# Designing a minibinder for a helix-turn-helix protein

The target is a helix-turn-helix domain-containing protein from Alphaproteobacteria.

Target sequence: MKRPKYYTANEVAEIFNRDPHTIRDWINHGCPTPHGLVKLQAAKLGKAWTIKDEWLAVFELRVRPETGRPELDLE

Starting binder: SEIPEEVYYMMFYIYLRLEEDEFYDISQVRDALSSLNAIDPDADEYSPADKREARRILRKLKNRLRRKLRELRLAAQ

The two are predicted to dock like this:
């Protein structure tokens, strides 16, 4: 399934089934995890937050409760 | 010491997309290459071992992305 290149804060809120104010908190202050706060990277275009697909994907991977870094098997 | 989390997970996400064959057009591959090109493994925060590891990962990912880019360009002819 093809993912959008960019998301609005409202679109991210729908993905996580959360209030858009929560998405703004993740951008500005971070999402708490067992390993610390993880900020959602975003760019402000005019008055709106825009989240690049890669930034959202990285955020999703980082906020999962799993321990340790996943391995890159490039051989 | 270790590669900064944001950098590592960006590389891991691109790796996953390559493994799952989730690059569907030229634009997506060029965006991924641009994201990798923005990573500077020679930044002062990196230990020498972390620099070598980051350069190794970047080289391998960029090579795979360039191969995919060539495939998509040929398919578009």
């Amino acid at each position: 399934m093809k993912r959008p290149k960019y998301y609005t804060a409202n679109e991210v809120a729908e993905i996580f089934n959360r209030d858009p104010h929560t998405i703004r908190d993740w951008i500005n202050h971070g999402c708490p995890t067992p390993h610390g706060l993880v900020k959602l990277q975003a760019a402000k275009l005019g008055k709106a937050w825009t989240i690049k697909d890669e930034w959202l994907a990285v955020f999703e991977l980082r906020v999962r409760p799993e321990t340790g870094r996943p391995e890159l098997d490039l051989e | 010491s270790e590669i900064p989390e944001e950098v590592y997970y960006m590389m891991f996400y691109i790796y996953l997309r390559l493994e799952e064959d989730e690059f569907y057009d030229i634009s997506q591959v060029r965006d991924a290459l641009s994201s990798l090109n923005a990573i500077d493994p020679d930044a002062d925060e990196y230990s020498p071992a972390d620099k070598r590891e980051a350069r190794r990962i970047l080289r391998k990912l960029k090579n795979r992305l360039r191969r995919k880019l060539r495939e998509l360009r040929l398919a578009a002819q």

Every verdict on binding is a prediction drawn from a modeled interface, so structures and outcomes alike are computed rather than measured.

## Step 1

What does arginine in place of binder Tyr13 do?

It is predicted to diminish binding greatly. Tyr13, on the first helix, hydrogen-bonds to target Asp53 and rests against target Glu54 and Ala57. The arginine variant finds no reliable pose, suggesting that a positive charge cannot replace the ring, even beside acidic residues. The starting design remains the incumbent.

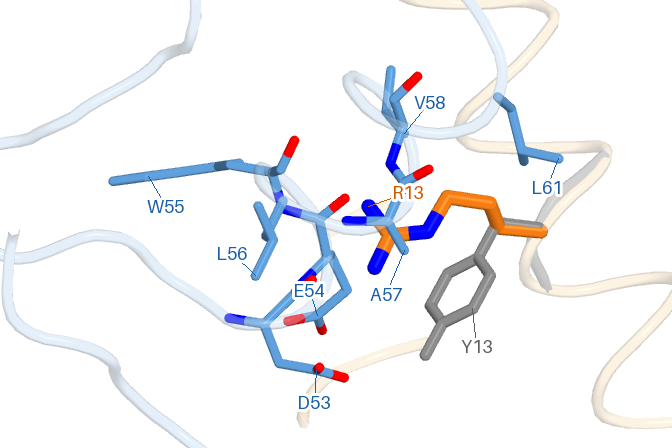
Arginine (orange) in place of Tyr13 (gray), overlaid on the earlier pose, with target residues including Asp53, Glu54 and Ala57 in blue. Only one of the repeated predictions is pictured each time, with dashes for its possible hydrogen bonds; the text counts only contacts that most of the models share.

## Step 2

How does the binder fare with isoleucine in place of Tyr13 and glutamine in place of Tyr15?

It underperforms badly in silico and has no dependable pose. Tyr15, also on the first helix, lies along target Leu72, Asp73 and Leu74 and hydrogen-bonds to the Asp73 backbone. Two rings go at once, so neither loss can be blamed alone.

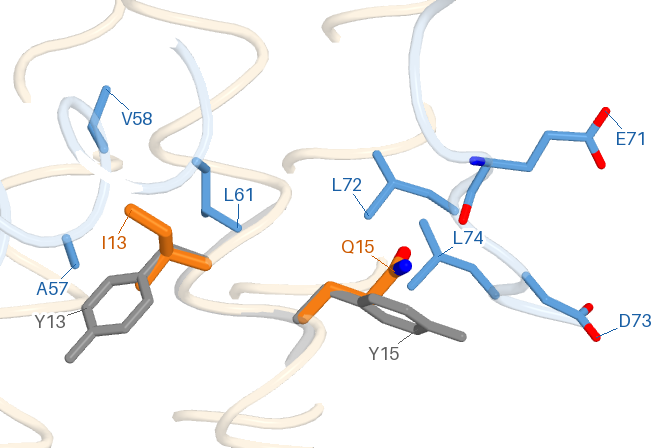
Isoleucine and glutamine in place of Tyr13 and Tyr15, overlaid on the earlier pose near target Ala57 and Leu72 to Leu74.

## Step 3

What about aspartate in place of Glu5 and tyrosine in place of Phe12, on the binder's first helix?

The pair is computed to be favorable and joins the incumbent. Asp5 keeps the salt bridge to target Arg69 and adds contact with target Arg62. Tyr12 covers target Leu61, Pro70 and Leu72 as phenylalanine does, although binder Tyr8 loses its packing against that proline. The added contact may help, but neither mutation is tested alone.

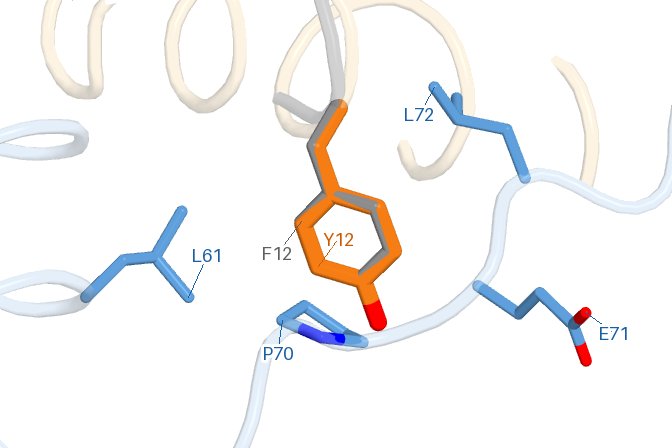
Tyrosine in place of Phe12, beside target Leu61, Pro70 and Leu72.

## Step 4

What follows from lysine in place of Ile3, in the binder's opening loop?

Predicted binding diminishes sharply, and no trustworthy pose emerges. Ile3 hydrogen-bonds to target Arg69 through its backbone, which lysine could also do in principle. Repulsion between lysine and that arginine is one possible explanation.

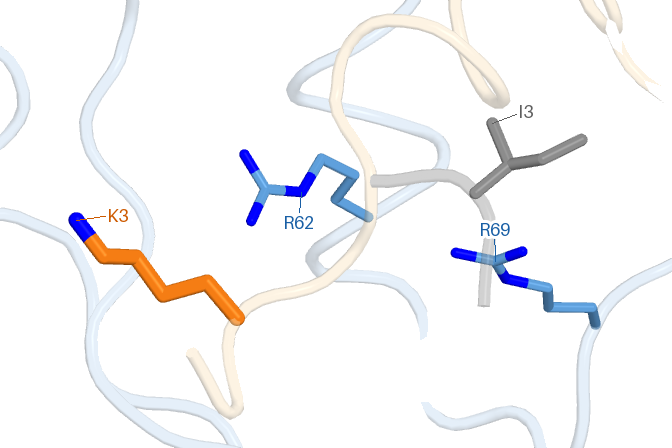
Lysine in place of Ile3, overlaid on the earlier pose near target Arg62 and Arg69.

## Step 5

How does the binder respond to leucine in place of Glu2 and glutamate in place of Asp5?

It underperforms the incumbent in silico. Leu2 only grazes target Arg69, where Glu2 forms a salt bridge. Glu5 keeps its own bridge to that arginine but loses target Arg62, and binder Ile57 slips off target Leu72. Either mutation could be responsible.

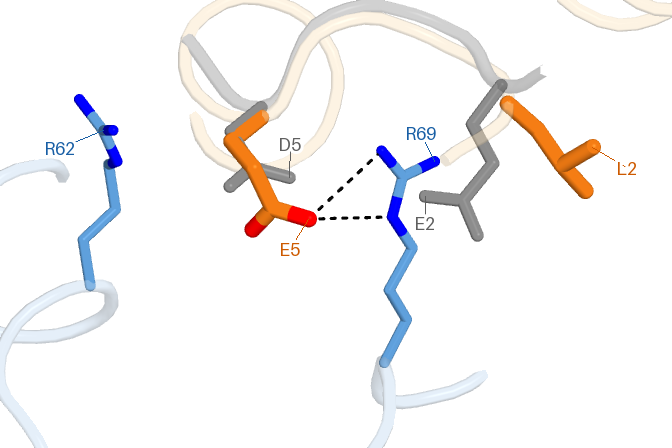
Leucine and glutamate in place of Glu2 and Asp5, with target Arg62 and Arg69.

## Step 6

What comes of leucine in place of binder Tyr15 and tryptophan in place of binder Asp25?

The combination is computed to be unfavorable. Leu15 still meets target Leu72 and Leu74 but has no hydroxyl for the target Asp73 backbone. In a binder loop, Trp25 trades a salt bridge with target Lys2 for a glancing touch. New contacts from binder Tyr8, Met11 and Leu61 apparently fail to offset these polar losses.

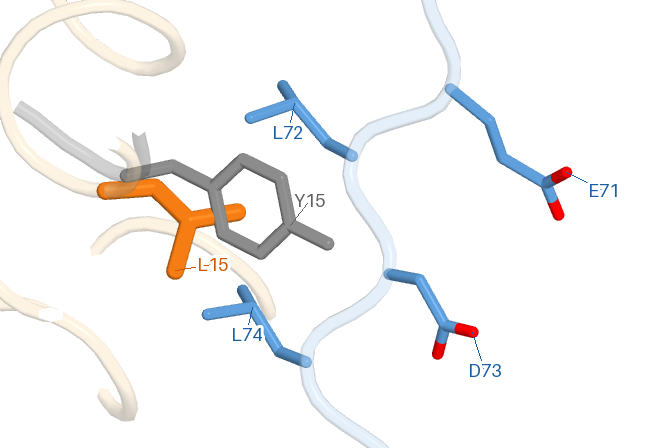
Leucine in place of Tyr15, beside target Leu72, Asp73 and Leu74.

## Step 7

How does histidine perform in place of binder Tyr9?

It underperforms by a wide margin in silico, with no settled pose. From the first helix, Tyr9 presses against target Leu61, Arg62 and Pro70. A smaller, more polar ring probably covers this patch less well.

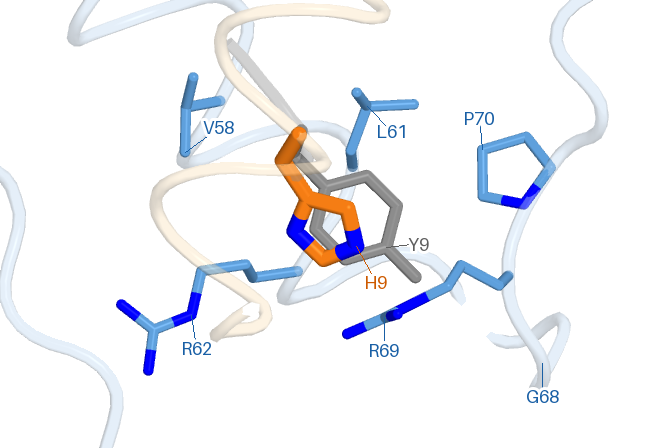
Histidine in place of Tyr9, near target Leu61, Arg62 and Pro70.

## Step 8

What happens with glutamine in place of binder Glu2?

Predicted binding is essentially unchanged, and the incumbent keeps Glu2. Gln2 still lies against target Arg69 but forms no salt bridge, and binder Ser35 loses its hydrogen bond to target Glu54. The charge at position 2 thus appears dispensable.

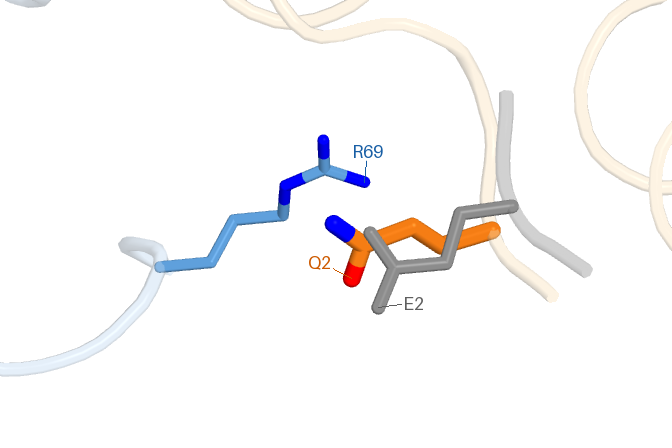
Glutamine in place of Glu2, beside target Arg69.

## Step 9

What is the effect of methionine in place of binder Tyr12?

The mutation is computed to be highly unfavorable and leaves the pose uncertain. Both tyrosine and phenylalanine span target Leu61, Pro70 and Leu72. Methionine is hydrophobic too, so this surface may need the breadth and rigidity of a ring.

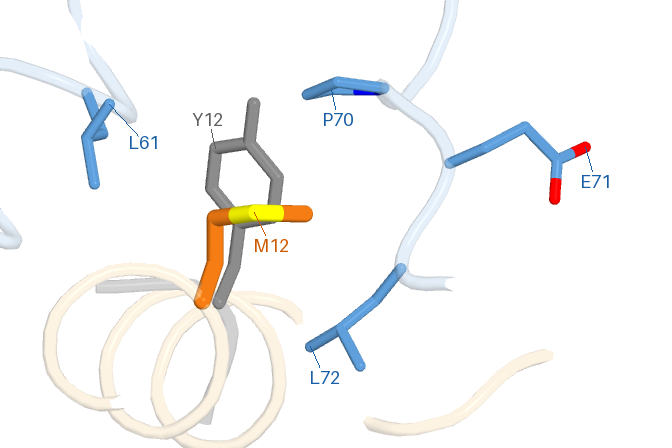
Methionine in place of Tyr12, near target Leu61, Pro70 and Leu72.

## Step 10

And methionine in place of binder Tyr13?

This is predicted to diminish binding severely, with no reliable placement on the target. Methionine offers neither the hydroxyl that can bond to target Asp53 nor a flat face for target Glu54 and Ala57, and both may matter.

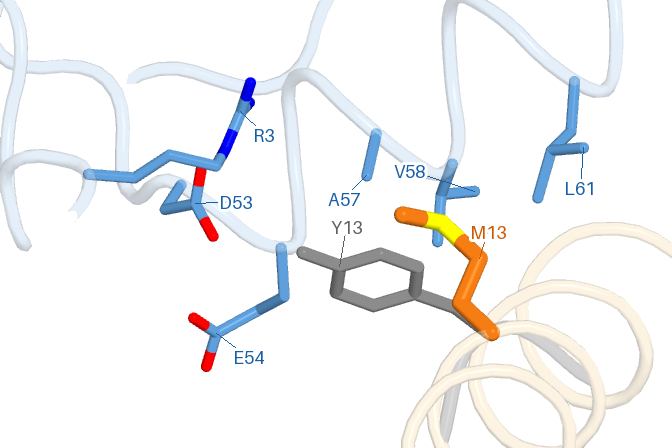
Methionine in place of Tyr13, overlaid on the earlier pose near target Asp53, Glu54 and Ala57.

## Step 11

What does glutamate in place of Ser35 do on the binder's second helix?

The variant underperforms in silico. Serine's hydrogen bond to target Glu54 gives way to a salt bridge with target Lys52, and binder Lys60 gains another with target Glu75. Placing a negative charge near target Glu54 may cost more than those bridges return.

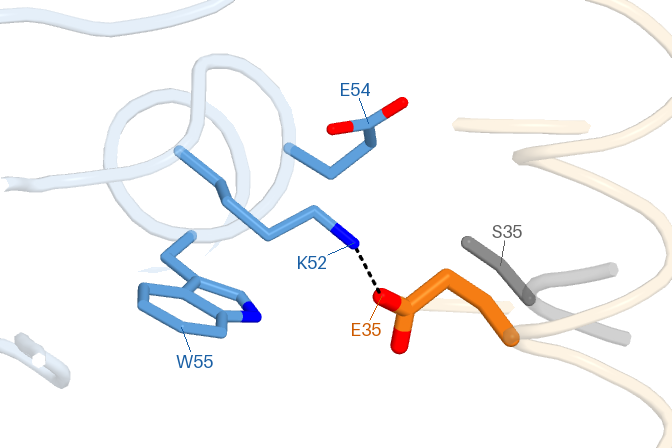
Glutamate in place of Ser35, with target Lys52, Glu54 and Trp55.

## Step 12

How does leucine fare in place of binder Asp31?

It is computed to be strongly unfavorable, and no convincing pose results. Asp31, on the second helix, forms a salt bridge with target Lys5. Leucine cannot pair with that charge and probably suits the polar surroundings poorly.

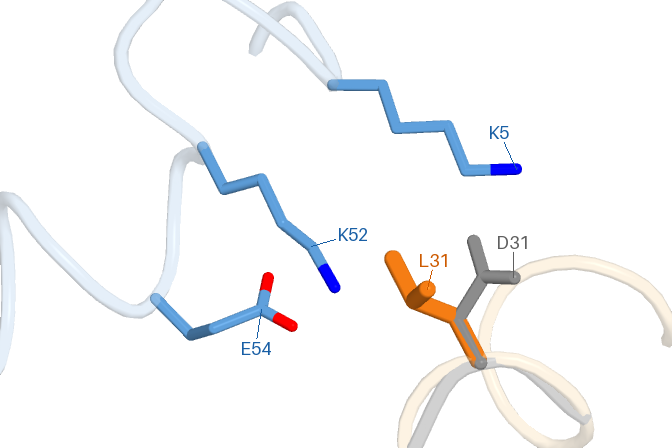
Leucine in place of Asp31, overlaid on the earlier pose near target Lys5, Lys52 and Glu54.

## Step 13

What results from tryptophan in place of binder Tyr13?

Modeled binding diminishes greatly. Trp13 keeps contact with target Ala57 but loses target Glu54 and the hydrogen bond to target Asp53. Binder Met10 also parts from that glutamate, while binder Lys60 gains a hydrogen bond to the target Leu74 backbone. An aromatic ring alone seems insufficient here without tyrosine's size and hydroxyl.

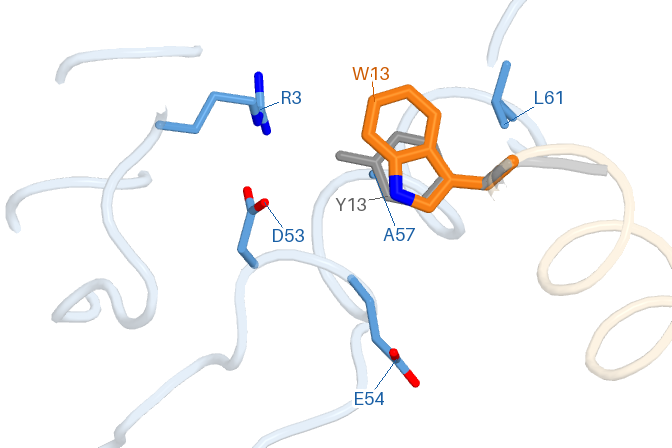
Tryptophan in place of Tyr13, with target Asp53, Glu54 and Ala57.

## Step 14

What if the binder carries aspartate in place of Tyr8 and asparagine in place of Tyr15?

The design underperforms heavily in silico and lacks a credible pose. Tyr8 lies against target Arg69 and Leu72 and hydrogen-bonds to the target Pro70 backbone, while Tyr15 holds the same loop farther along. Short polar side chains probably lack the reach and surface for this, though their separate effects are unknown.

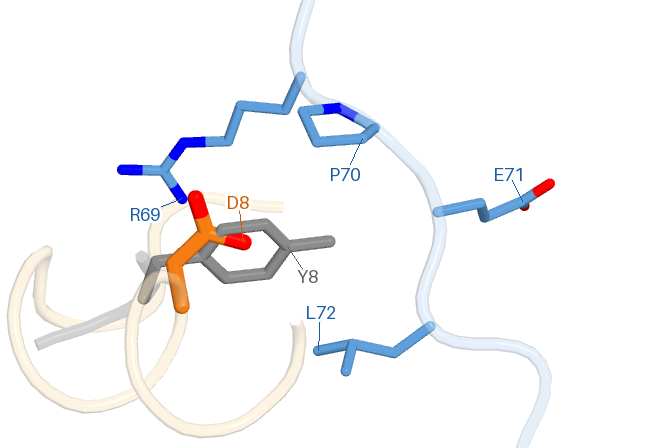
Aspartate in place of Tyr8, overlaid on the earlier pose near target Arg69, Pro70 and Leu72.

## Step 15

What do aspartate in place of Glu6 and lysine in place of Glu20 do on the binder's first helix?

Together they are computed to be neutral and are not kept. Asp6 only brushes target Val58 and Arg62, giving up glutamate's salt bridge to the latter, which may therefore contribute little. Position 20 has no lasting target contact with either side chain.

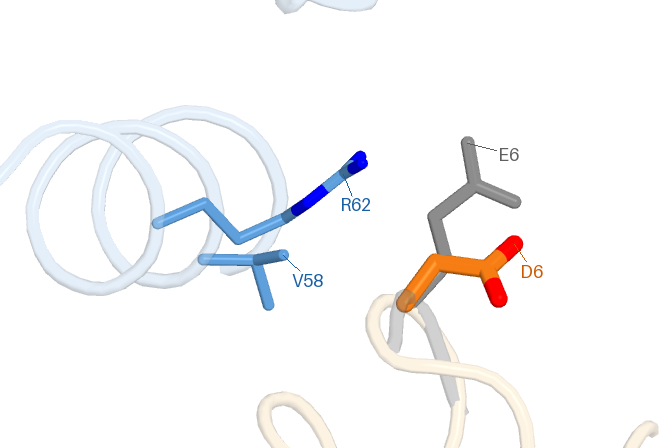
Aspartate in place of Glu6, near target Val58 and Arg62.

## Step 16

What does aspartate in place of binder Gln28 bring about?

It is predicted to boost binding and enters the incumbent. Gln28, on the second helix, hardly reaches target Lys2, whereas Asp28 forms salt bridges with both target Lys2 and Lys5. Pairing one carboxylate with two positive charges plausibly explains the gain.

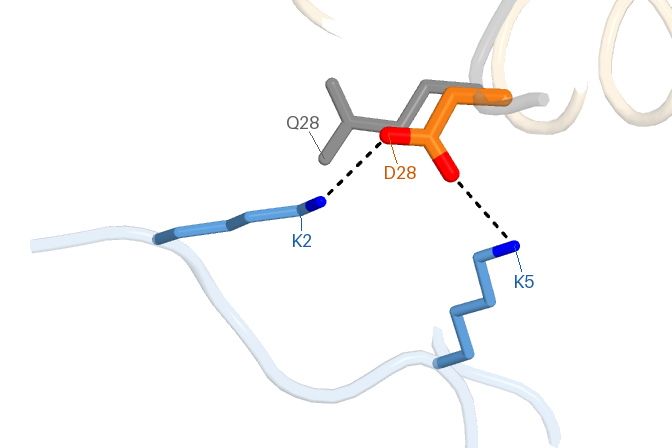
Aspartate in place of Gln28, with target Lys2 and Lys5.

## Step 17

How does proline behave in place of binder Val7?

The variant outperforms in silico and becomes the incumbent. Neither residue touches the target consistently, and binder Ile57 loses contact with target Leu72, so the contacts do not explain the gain. Proline often suits the first turn of a helix and may stiffen this one.

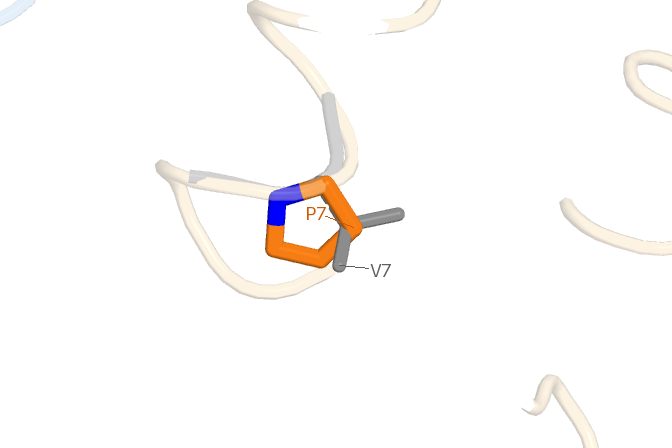
Proline in place of Val7, with no target residue close enough to be drawn.

## Step 18

What happens to the binder with leucine in place of Tyr12 and glycine in place of Asp31?

The pair is computed to be very unfavorable. Leu12 keeps target Pro70 and Leu72 but misses target Leu61. Asp31 by now only skims target Lys5 and Glu54; glycine skims just the latter and may loosen the helix. Binder Asp5, Tyr9 and Tyr13 lose contacts with target Arg62, Val58 and Arg3, respectively, while new ones form at target Arg69 and Leu72. Neither mutation can be singled out.

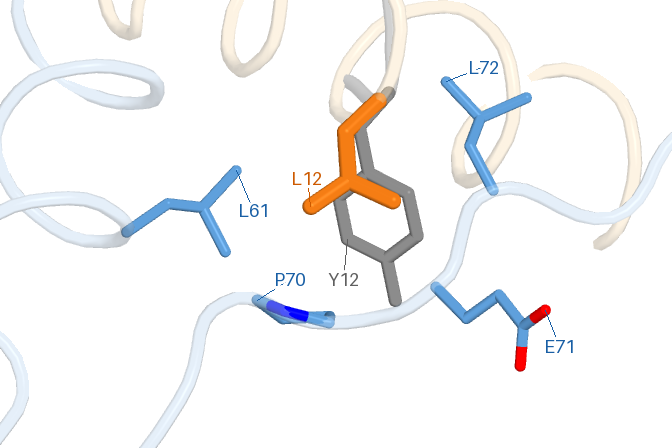
Leucine in place of Tyr12, beside target Leu61, Pro70 and Leu72.

## Step 19

With Pro7 and Asp28 in the binder, what does glutamine in place of Glu2 do?

It roughly matches the incumbent in silico and is not adopted. Gln2 again keeps contact with target Arg69 without the salt bridge, supporting the inference that this charge is optional.

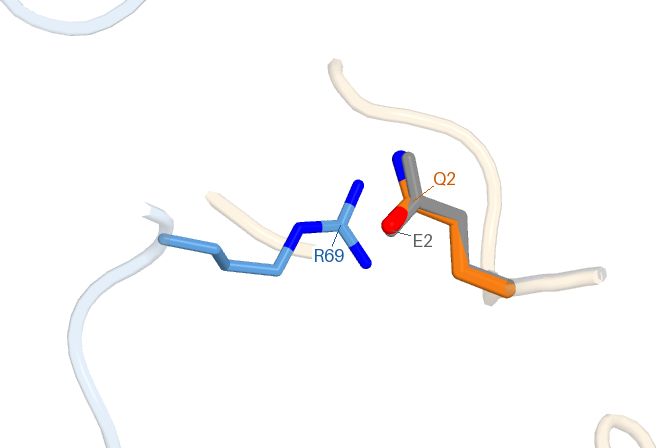
Glutamine in place of Glu2, next to target Arg69.

## What this target wants from a binder

The best design carries aspartate in place of Glu5, proline in place of Val7, tyrosine in place of Phe12 and aspartate in place of Gln28. It far outperforms the start in silico, and its interface is predicted with confidence.

Final binder: SEIPDEPYYMMYYIYLRLEEDEFYDISDVRDALSSLNAIDPDADEYSPADKREARRILRKLKNRLRRKLRELRLAAQ

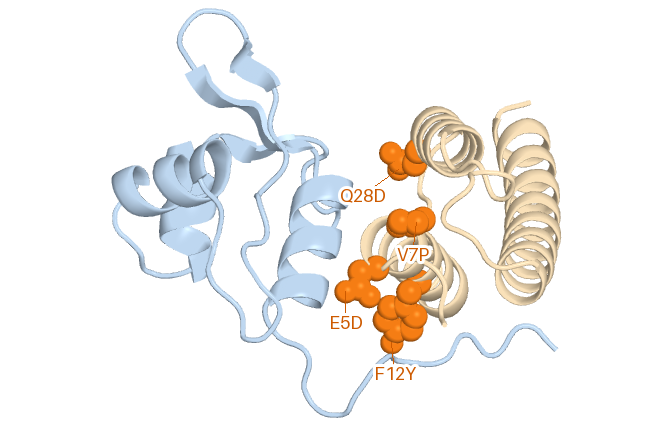
The final complex, with the target pale blue, the binder pale orange and side chains that differ from the start as orange spheres.

The predictions favor a row of tyrosines on the binder's first helix. Tyr9 and Tyr12 cover the hydrophobic patch around target Leu61 and Pro70. Tyr13 rests on target Ala57 and hydrogen-bonds to target Arg3 and Asp53. Tyr8 and Tyr15 combine packing with hydrogen bonds to the backbone of the target's C-terminal loop, although their replacements are tested only in paired mutations.

Around these rings, the predictions favor acidic side chains facing basic ones: binder Asp5 at target Arg69, binder Asp25 at target Lys2, and binder Asp28 at target Lys2 and Lys5, with the clearest evidence for Asp28. They also favor proline at binder position 7 and serine at 35, while position 2 accepts glutamate or glutamine.

The binder changes to avoid, as modeled, are smaller or nonaromatic replacements for the tyrosines, tryptophan at 13, lysine at 3, leucine at 31 and glutamate at 35.